Researcher: The target is the Planctomycetaceae bacterium UPF0102 protein DCE43_16810, possibly one domain of it: MTNRRHTRLGERGEQLAERHLVKLGMTVVERRHRTRRGEIDLVCRDGATLVFVEVKTRQSNRAGAPVASITPSKQRRLSRLALAYLKHHELLDCPARFDVVSVAFTENMPEPRIDHFRDAFPATGTDCFF

The starting antibody Fv is: VH: EVQLVESGGGLIQPGGSLRLSCAASGFTFSSYFMSWVRQAPGKGLEWVSVILRAGETAYADSVKGRFTISRDNSKNTLYLQMSSLRAEDTAVYYCARVSYSKLDYWGQGTMVTVSS VL: DIQMTQSPFTLSASVGDRVTITCRASQSVFDFLNWYQQKPGKAPKLLIYAISNLQSGVPSRFSGSESGTDFTLTISSLQPEDFATYYCQQTLFFPETFGQGTKVEIK

Computed backbone of the complex, before any changes:
Amino acid sequence: MTNRRHTRLGERGEQLAERHLVKLGMTVVERRHRTRRGEIDLVCRDGATLVFVEVKTRQSNRAGAPVASITPSKQRRLSRLALAYLKHHELLDCPARFDVVSVAFTENMPEPRIDHFRDAFPATGTDCFF
Amino acid sequence: EVQLVESGGGLIQPGGSLRLSCAASGFTFSSYFMSWVRQAPGKGLEWVSVILRAGETAYADSVKGRFTISRDNSKNTLYLQMSSLRAEDTAVYYCARVSYSKLDYWGQGTMVTVSS
Amino acid sequence: DIQMTQSPFTLSASVGDRVTITCRASQSVFDFLNWYQQKPGKAPKLLIYAISNLQSGVPSRFSGSESGTDFTLTISSLQPEDFATYYCQQTLFFPETFGQGTKVEIK
């Protein structure tokens, strides 16, 4: 297992997701927000709203539809990381949401398929903020 | 110099209502979250409520539905409206400033006694 | 709600002693853990925030750490002014719960 925890494919997926989000008019605030408790792939702004982005990268998907779902365990973990981020920056009263960007590389396609799922899941375990 | 001064405590019968005030000075009041923390005689600290800069609030379960936190930024004043008071609400009530998830300045408290 | 369990409830010590107070959260609170000191008849005073950061004006004999699943406040050489009650607090989730307190008494 590498100390970096990232692959070249995952790095390309994150770069493509970032370009897609910027093209939609969003601003990247932070890439790979890493803590001892986990990582948020991208932190962006969409106007006044802070957007926590999970990038799902996959390869050689023969015909699969994009998958937006995040397990309940992962949703809870991301919700805690986002809450910690908001509190560390005194942004708890800032509007916030979770987005998922799926990046699929397939051999039979000249370009990767990018699917963006806005507001993909609600925060869990944080009943008081978003 | 940051100062927080609570007032409005006193003796009240069960079921009664009381409004606490906290006068703030020495800082930009509207830029901070504000919190109430209470302490029953001889007991530990109990978090009561918080109000965010834009007015969003949260409460401890023990007071939810009976207490209302509010702020008036034009008067640099934090409030706690207490209703349906019970004997277990007897405590010193502290006003505190919240800065980056810490209670960095506290008032000296005001005593509320709920007794028949 | 997150429970914060302090131990011991009461601690007897002499001036010059090394004092250790432990606080355990019922679930992870990341680094959102503060320590407060309260002397009788006085308001609490912030000592340490984010596990280990000393608030301005707090003597260097106070320190905070995380050990496994526990948080620890240490006073390296107890002074007469340190006899007080100490509280931990988690501030990740509302309600931002306190431990029940540890009273440090003169032996």
């Amino acid at each position: 297992m590498t100390n970096r925890r990232h692959t070249r494919l995952g790095e390309r997926g994150e770069q493509l997701a970032e370009r897609h989000l910027v093209k939609l008019g969003m601003t990247v605030v932070e890439r790979r927000h890493r803590t001892r408790r986990g990582e948020i792939d991208l932190v962006c702004r969409d106007g006044a709203t802070l957007v926590f982005v999970e990038v799902k990268t996959r390869q050689s998907n023969r015909a699969g539809a994009p998958v937006a779902s995040i397990t309940p365990s992962k949703q809870r973990r991301l919700s805690r990381l986002a809450l910690a981020y908001l509190k560390h920056h005194e942004l708890l009263d800032c509007p916030a949401r979770f987005d998922v960007v799926s990046v699929a590389f397939t051999e039979n396609m000249p370009e990767p398929r990018i699917d963006h799922f806005r507001d993909a899941f609600p925060a869990t375990g944080t009943d008081c903020f978003f | 110099e940051v100062q927080l001064v609570e007032s409005g405590g006193g003796l009240i019968q069960p079921g009664g209502s009381l409004r606490l005030s906290c006068a703030a000075s020495g800082f930009t009041f509207s830029s901070y979250f504000m919190s109430w923390v209470r302490q029953a005689p001889g007991k530990g600290l109990e978090w009561v409520s918080v109000i965010l800069r834009a007015g969003e609030t949260a409460y401890a379960d023990s007071v939810k539905g009976r207490f209302t936190i509010s702020r008036d930024n034009s008067k640099n004043t934090l409030y706690l409206q207490m209703s349906s008071l019970r004997a277990e609400d007897t405590a010193v009530y502290y006003c505190a400033r919240v800065s980056y998830s810490k209670l960095d300045y506290w008032g000296q408290g005001t005593m509320v006694t709920v007794s028949s | 709600d997150i429970q914060m369990t302090q131990s011991p409830f009461t601690l007897s010590a002499s001036v010059g002693d090394r004092v250790t107070i432990t606080c355990r959260a019922s679930q992870s609170v990341f680094d959102f853990l503060n320590w407060y000191q309260q002397k009788p008849g006085k308001a609490p005073k912030l000592l340490i925030y984010a596990i280990s950061n000393l608030q301005s004006g707090v003597p260097s004999r106070f320190s905070g750490s995380e050990s496994g699943t526990d948080f620890t406040l240490t006073i390296s050489s107890l002074q007469p002014e340190d006899f007080a009650t100490y509280y931990c607090q988690q501030t990740l989730f509302f309600p931002e719960t306190f431990g029940q307190g540890t009273k440090v008494e003169i032996k």

Where does it sit?

Modeller: The light chain (LC) covers the target's helix around Arg80 to His88 and reaches Arg36 and Arg37. The heavy chain (HC) meets the loop from Glu90 to Asp93, with the Cys128 loop nearby. Numbering is sequential along each chain, and residues without HC or LC are the target's. Every structure and binding effect here is a computer prediction, not a measurement.

Researcher: What does HC p.Phe33Arg + HC p.Ser99Asn + HC p.Tyr100Arg + LC p.Phe32Tyr do?

Modeller: HC Phe33 rests on Leu92, HC Ser99 grazes Glu90, HC Tyr100 hydrogen-bonds to Glu90 through its backbone, and LC Phe32 covers Ala84, Lys87 and His88. Predicted binding is far weaker. No reliable pose emerges, so the cause is unclear.

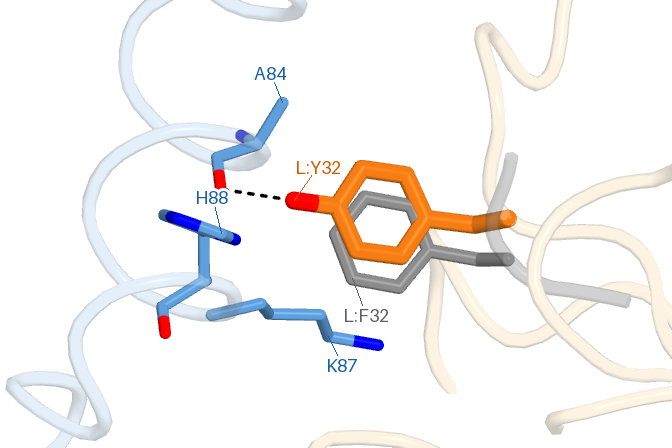
LC p.Phe32Tyr beside Ala84, Lys87 and His88, with the old side chain gray, the new orange and the target blue. Only one of the repeated predictions is pictured each time, with dashes for its possible hydrogen bonds; the text goes by what most predictions agree on, which may be fewer bonds.

Researcher: And HC p.Tyr100Asp + LC p.Phe94Leu?

Modeller: HC Tyr100 lies against Glu90, and LC Phe94 against Leu92 and Cys128. This scores far below the starting design, with an uncertain pose. An aspartate near Glu90 could be repelled, and leucine offers less surface.

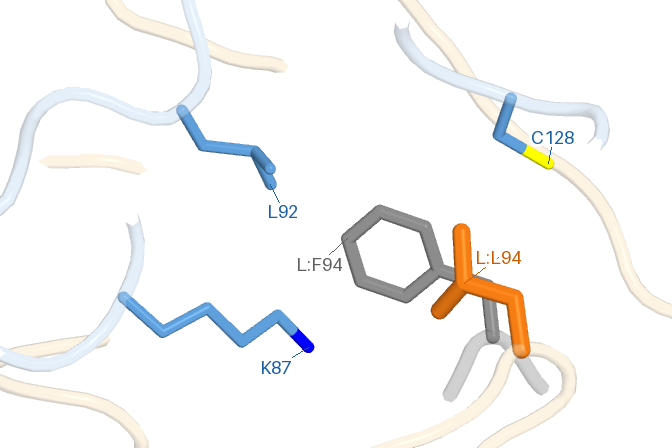
LC p.Phe94Leu overlaid on the parent's pose, with Lys87, Leu92 and Cys128.

Researcher: What about HC p.Phe33Tyr + HC p.Tyr100Arg?

Modeller: The old rings touch Leu92 and Glu90 respectively. Predicted binding is stronger, and this becomes the parent. HC Tyr33 packs against both and hydrogen-bonds to their backbones, while HC Arg100 keeps the Glu90 contacts. The added hydroxyl plausibly anchors the loop, though arginine may also suit its acidity.

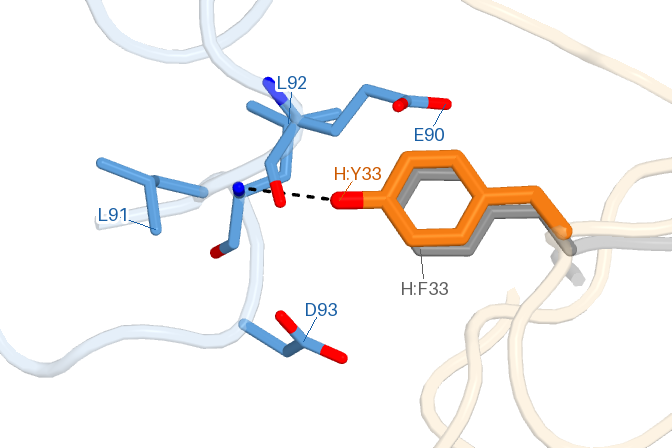
HC p.Phe33Tyr with the loop from Glu90 to Asp93.

Researcher: Next, HC p.Tyr33Asn + LC p.Phe94Tyr?

Modeller: HC Tyr33 holds that loop, and LC Phe94 now touches Lys87, Leu92 and Phe129. The pair scores far below the parent. HC Asn33 makes no lasting contact, probably being too short, and LC Tyr94 keeps only Phe129.

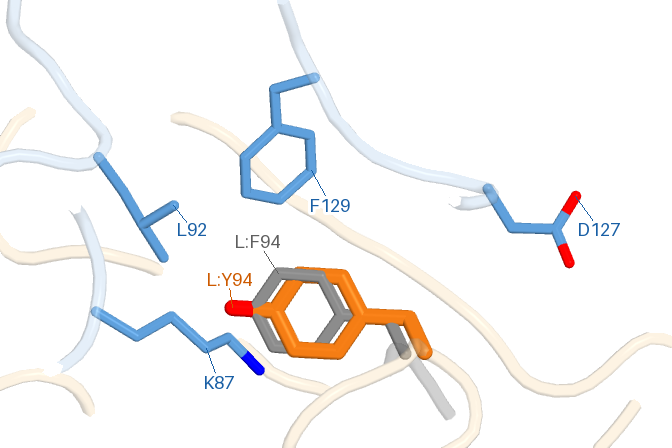
LC p.Phe94Tyr among Lys87, Leu92, Asp127 and Phe129.

Researcher: How about HC p.Tyr33Gln + HC p.Thr57Ser + HC p.Ser101Gly + LC p.Leu92Val?

Modeller: Besides HC Tyr33 on the loop, HC Thr57 brushes Phe129 and HC Ser101 brushes Lys87. LC Leu92 sits on Leu83 and Ala84, its backbone bonding to Lys87. Predicted binding weakens sharply. The pose is unreliable, so lost packing is only a guess.

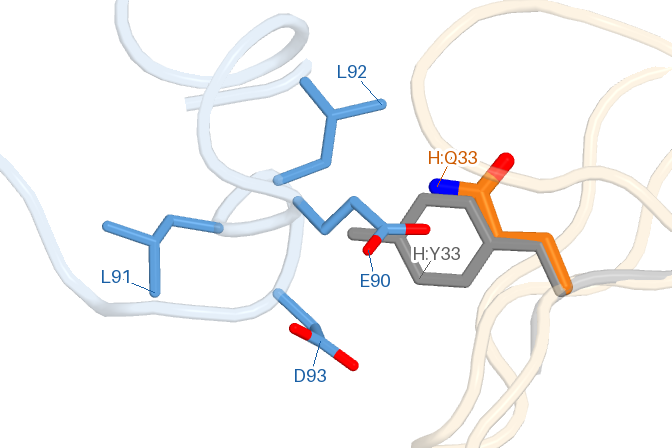
HC p.Tyr33Gln overlaid on the parent's pose, with Glu90 to Asp93.

Researcher: And HC p.Tyr33Trp + LC p.Phe93Lys?

Modeller: HC Tyr33 bonds to the loop backbone, and LC Phe93 leans on Arg80 and Leu83. The result scores far below the parent. HC Trp33 still touches Leu92 but loses the hydrogen bonds, while LC Lys93 brings positive charge close to Arg80. Both probably hurt.

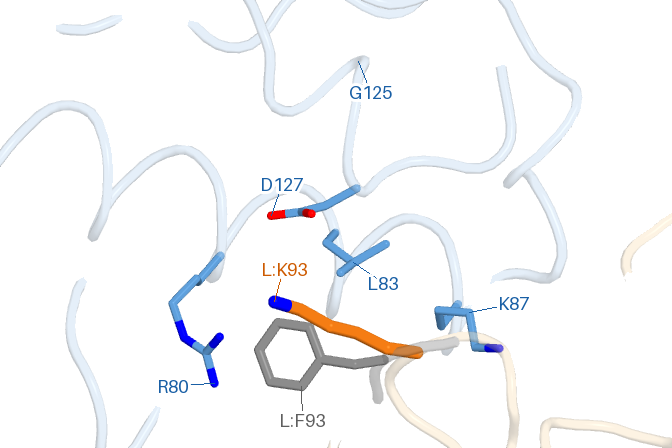
LC p.Phe93Lys near Arg80, Leu83, Lys87, Gly125 and Asp127.

Researcher: What comes of HC p.Ala54Arg + HC p.Glu56Arg + HC p.Ala58Tyr + LC p.Phe93Tyr?

Modeller: HC Ala54 skims Asp93, HC Glu56 packs against Phe129, HC Ala58 skims Phe129, and LC Phe93 meets Arg80 and Leu83. This scores above the parent and replaces it. HC Arg54 packs against Asp93 with a backbone hydrogen bond, HC Arg56 bonds to the backbones of Leu92, Cys128 and Phe129, and HC Tyr58 reaches Cys128. LC Tyr93 keeps only Leu83. Bridging the two loops probably helps, but no change is isolated.

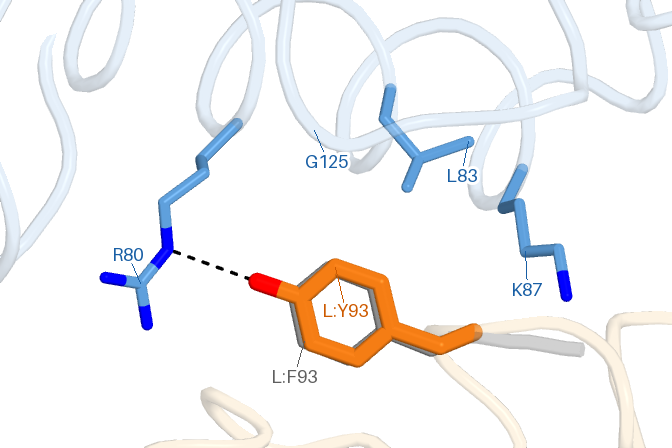
LC p.Phe93Tyr with Arg80, Leu83, Lys87 and Gly125.

Researcher: Then HC p.Arg56Tyr + HC p.Ser99Thr + LC p.Ser28Trp + LC p.Asp31Gln?

Modeller: HC Arg56 forms that bridge, HC Ser99 grazes Glu90, LC Ser28 hydrogen-bonds to Arg37, and LC Asp31 has no stable partner. Predicted binding is weaker. HC Tyr56 merely rests on Asp93, and LC Trp28 on Arg37; the other changes add no contacts. Losing the bridge is a likely cost.

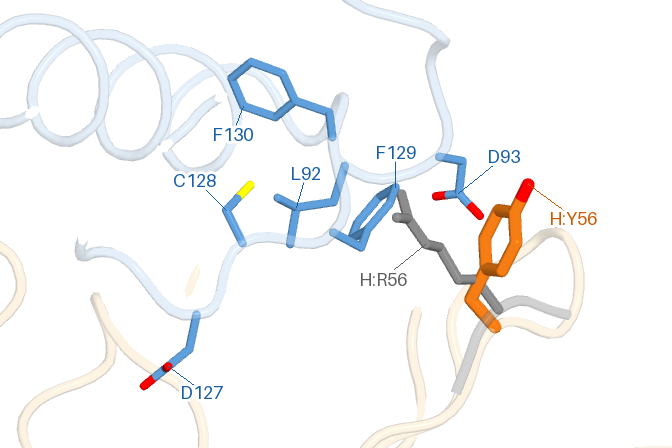
HC p.Arg56Tyr with Leu92, Asp93 and Asp127 to Phe130.

Researcher: What about HC p.Leu52Thr + HC p.Ser99Glu + LC p.Ser28Met + LC p.Phe30Leu?

Modeller: HC Leu52 lies on Leu92 and Asp93, HC Ser99 skims Glu90, LC Ser28 bonds to Arg37, and LC Phe30 spans Arg37, Arg80, Leu81 and Ala84. Predicted binding is stronger, so all four carry forward. HC Thr52 keeps its packing and adds a hydrogen bond to Asp93, while HC Glu99 stays marginal. LC Met28 and LC Leu30 both lie against Arg37 and Arg80. The new bond and flexible packing along the arginines may outweigh losing the ring.

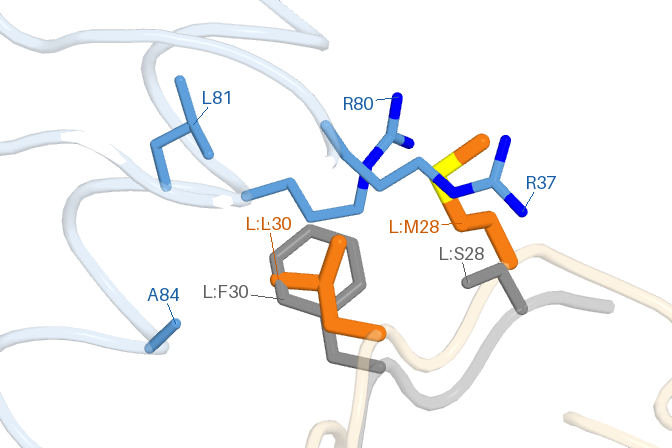
LC p.Phe30Leu + LC p.Ser28Met with Arg37, Arg80, Leu81 and Ala84.

Researcher: And HC p.Tyr33Arg + HC p.Arg54His + LC p.Asp31Ser + LC p.Phe94Trp?

Modeller: HC Tyr33 grips Glu90 and Leu92, HC Arg54 holds Asp93, LC Asp31 now bonds to His88, and LC Phe94 touches Lys87, Leu92 and Cys128. This round scores below the parent. HC Arg33 forms a salt bridge with Glu90 but loses the backbone bonds and approaches the positive Lys87. LC Ser31 releases His88. Those costs seem to outweigh an extra Asp93 bond from HC His54 and broader packing by LC Trp94.

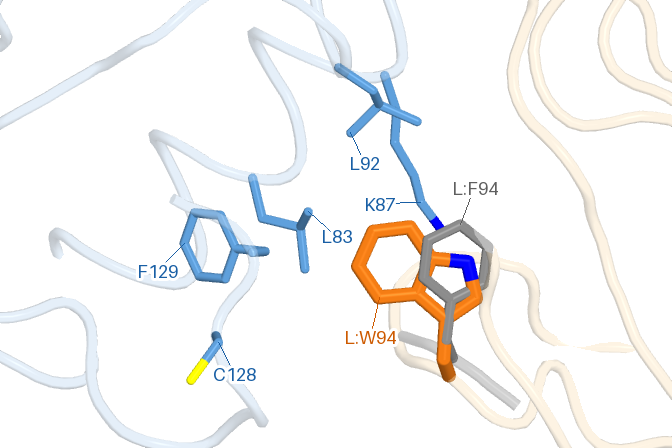
LC p.Phe94Trp among Leu83, Lys87, Leu92, Cys128 and Phe129.

Researcher: How does HC p.Ser31Asp + LC p.Ile51Leu fare?

Modeller: Neither old residue has a steady contact. Predicted binding is essentially unchanged, and the parent stays. HC Asp31 finds no partner and LC Leu51 only brushes Arg36, so both look peripheral.

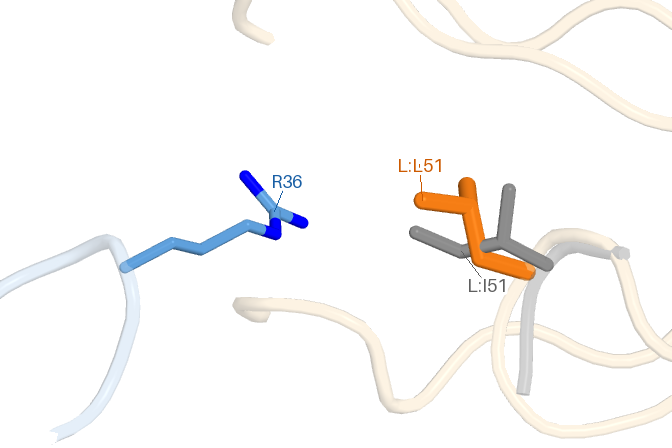
LC p.Ile51Leu near Arg36.

Researcher: And HC p.Thr52Ala + HC p.Arg54Tyr + HC p.Gly55Asn + LC p.Asp31Asn?

Modeller: HC Thr52 and HC Arg54 bond to Asp93, HC Gly55 skims it, and LC Asp31 bonds to His88. Predicted binding is much weaker. HC Tyr54 and HC Asn55 preserve the old contacts, but HC Ala52 scarcely reaches the loop and LC Asn31 loses His88. These losses probably contribute.

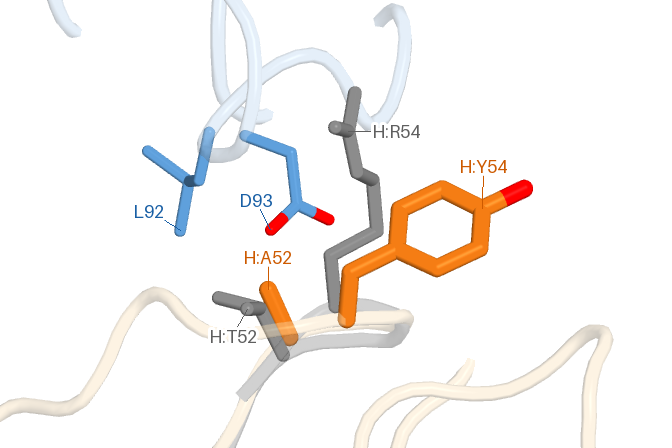
HC p.Thr52Ala + HC p.Arg54Tyr with Leu92 and Asp93.

Researcher: What of HC p.Gly55Ser + HC p.Arg56Thr + LC p.Phe32Val + LC p.Glu96Val?

Modeller: HC Gly55 borders Asp93, HC Arg56 links Leu92 and Cys128, LC Phe32 covers the helix, and LC Glu96 pairs with Lys87. The variant scores far below the parent, without a dependable pose. Shorter side chains presumably forfeit several anchors at once.

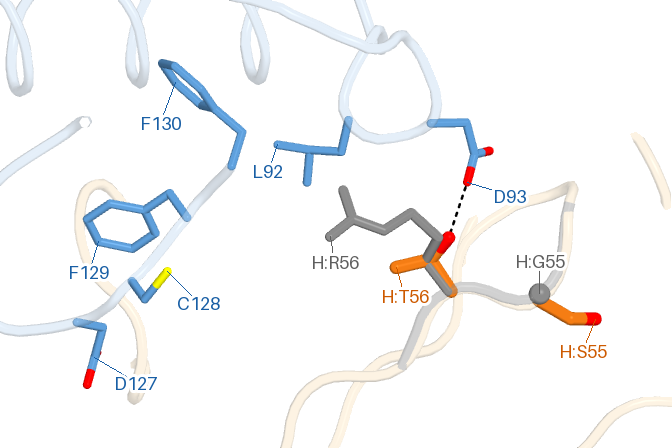
HC p.Arg56Thr + HC p.Gly55Ser with Leu92, Asp93 and Asp127 to Phe130.

Researcher: And HC p.Tyr33Leu + HC p.Thr52Lys + LC p.Thr91Ser + LC p.Phe94Tyr?

Modeller: HC Tyr33 and HC Thr52 hold the Glu90 to Asp93 loop, LC Thr91's backbone bonds to Lys87, and LC Phe94 touches Lys87, Leu92 and Cys128. Predicted binding is far weaker. LC Ser91 keeps its bond and HC Lys52 gains one to Leu92's backbone. However, HC Leu33 loses steady contact, LC Tyr94 retains only Cys128, and HC Arg56 loses its backbone bonds, suggesting a looser grip around Leu92.

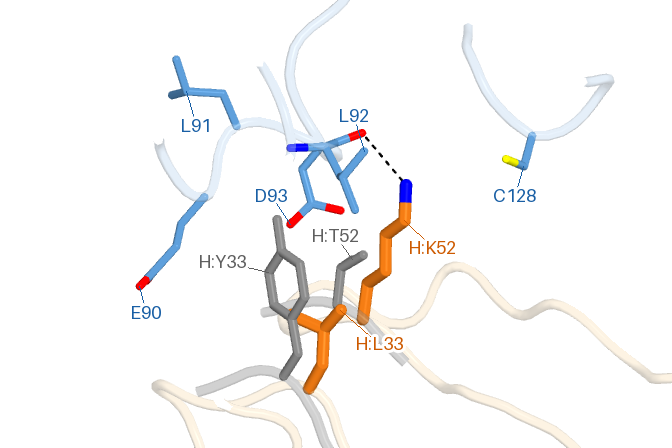
HC p.Thr52Lys + HC p.Tyr33Leu with Glu90 to Asp93 and Cys128.

Researcher: Which design is best overall?

Modeller: The one combining rounds three, seven and nine. It scores far above the start, with a confidently predicted interface: VH: EVQLVESGGGLIQPGGSLRLSCAASGFTFSSYYMSWVRQAPGKGLEWVSVITRRGRTYYADSVKGRFTISRDNSKNTLYLQMSSLRAEDTAVYYCARVERSKLDYWGQGTMVTVSS VL: DIQMTQSPFTLSASVGDRVTITCRASQMVLDFLNWYQQKPGKAPKLLIYAISNLQSGVPSRFSGSESGTDFTLTISSLQPEDFATYYCQQTLYFPETFGQGTKVEIK

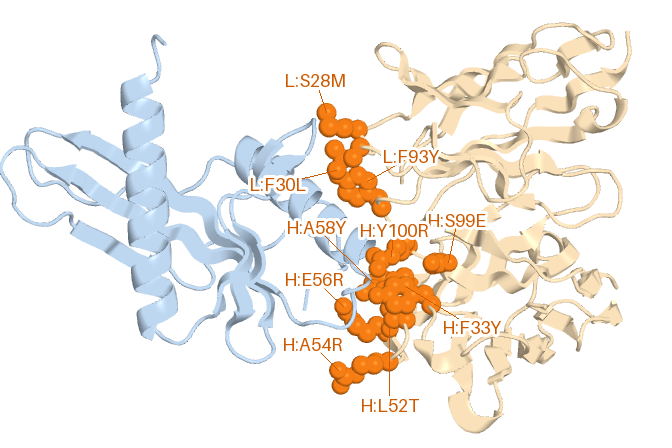
The whole final complex, target pale blue and binder pale orange, with side chains that differ from the start as orange spheres.

Researcher: So what does this target want?

Modeller: On the acidic loop, the predictions favor hydrogen-bond donors that also pack: tyrosine at HC 33, threonine at HC 52, and arginines at HC 53, 54 and 100. A long arginine at HC 56 bridges to Cys128, beside a tyrosine at HC 58.

On the basic helix and neighbouring arginines, they favor hydrophobic side chains at LC 28, 30 and 92, aromatic rings at LC 32, 93 and 94, and acids at LC 31, 66 and 96 facing His88, Arg36 and Arg37, and Lys87 respectively.

They argue against replacing HC Tyr33, HC Arg56 or LC Phe94, and against placing positive charge near Arg80 or Lys87. Since changes always come in groups, each preference remains an inference.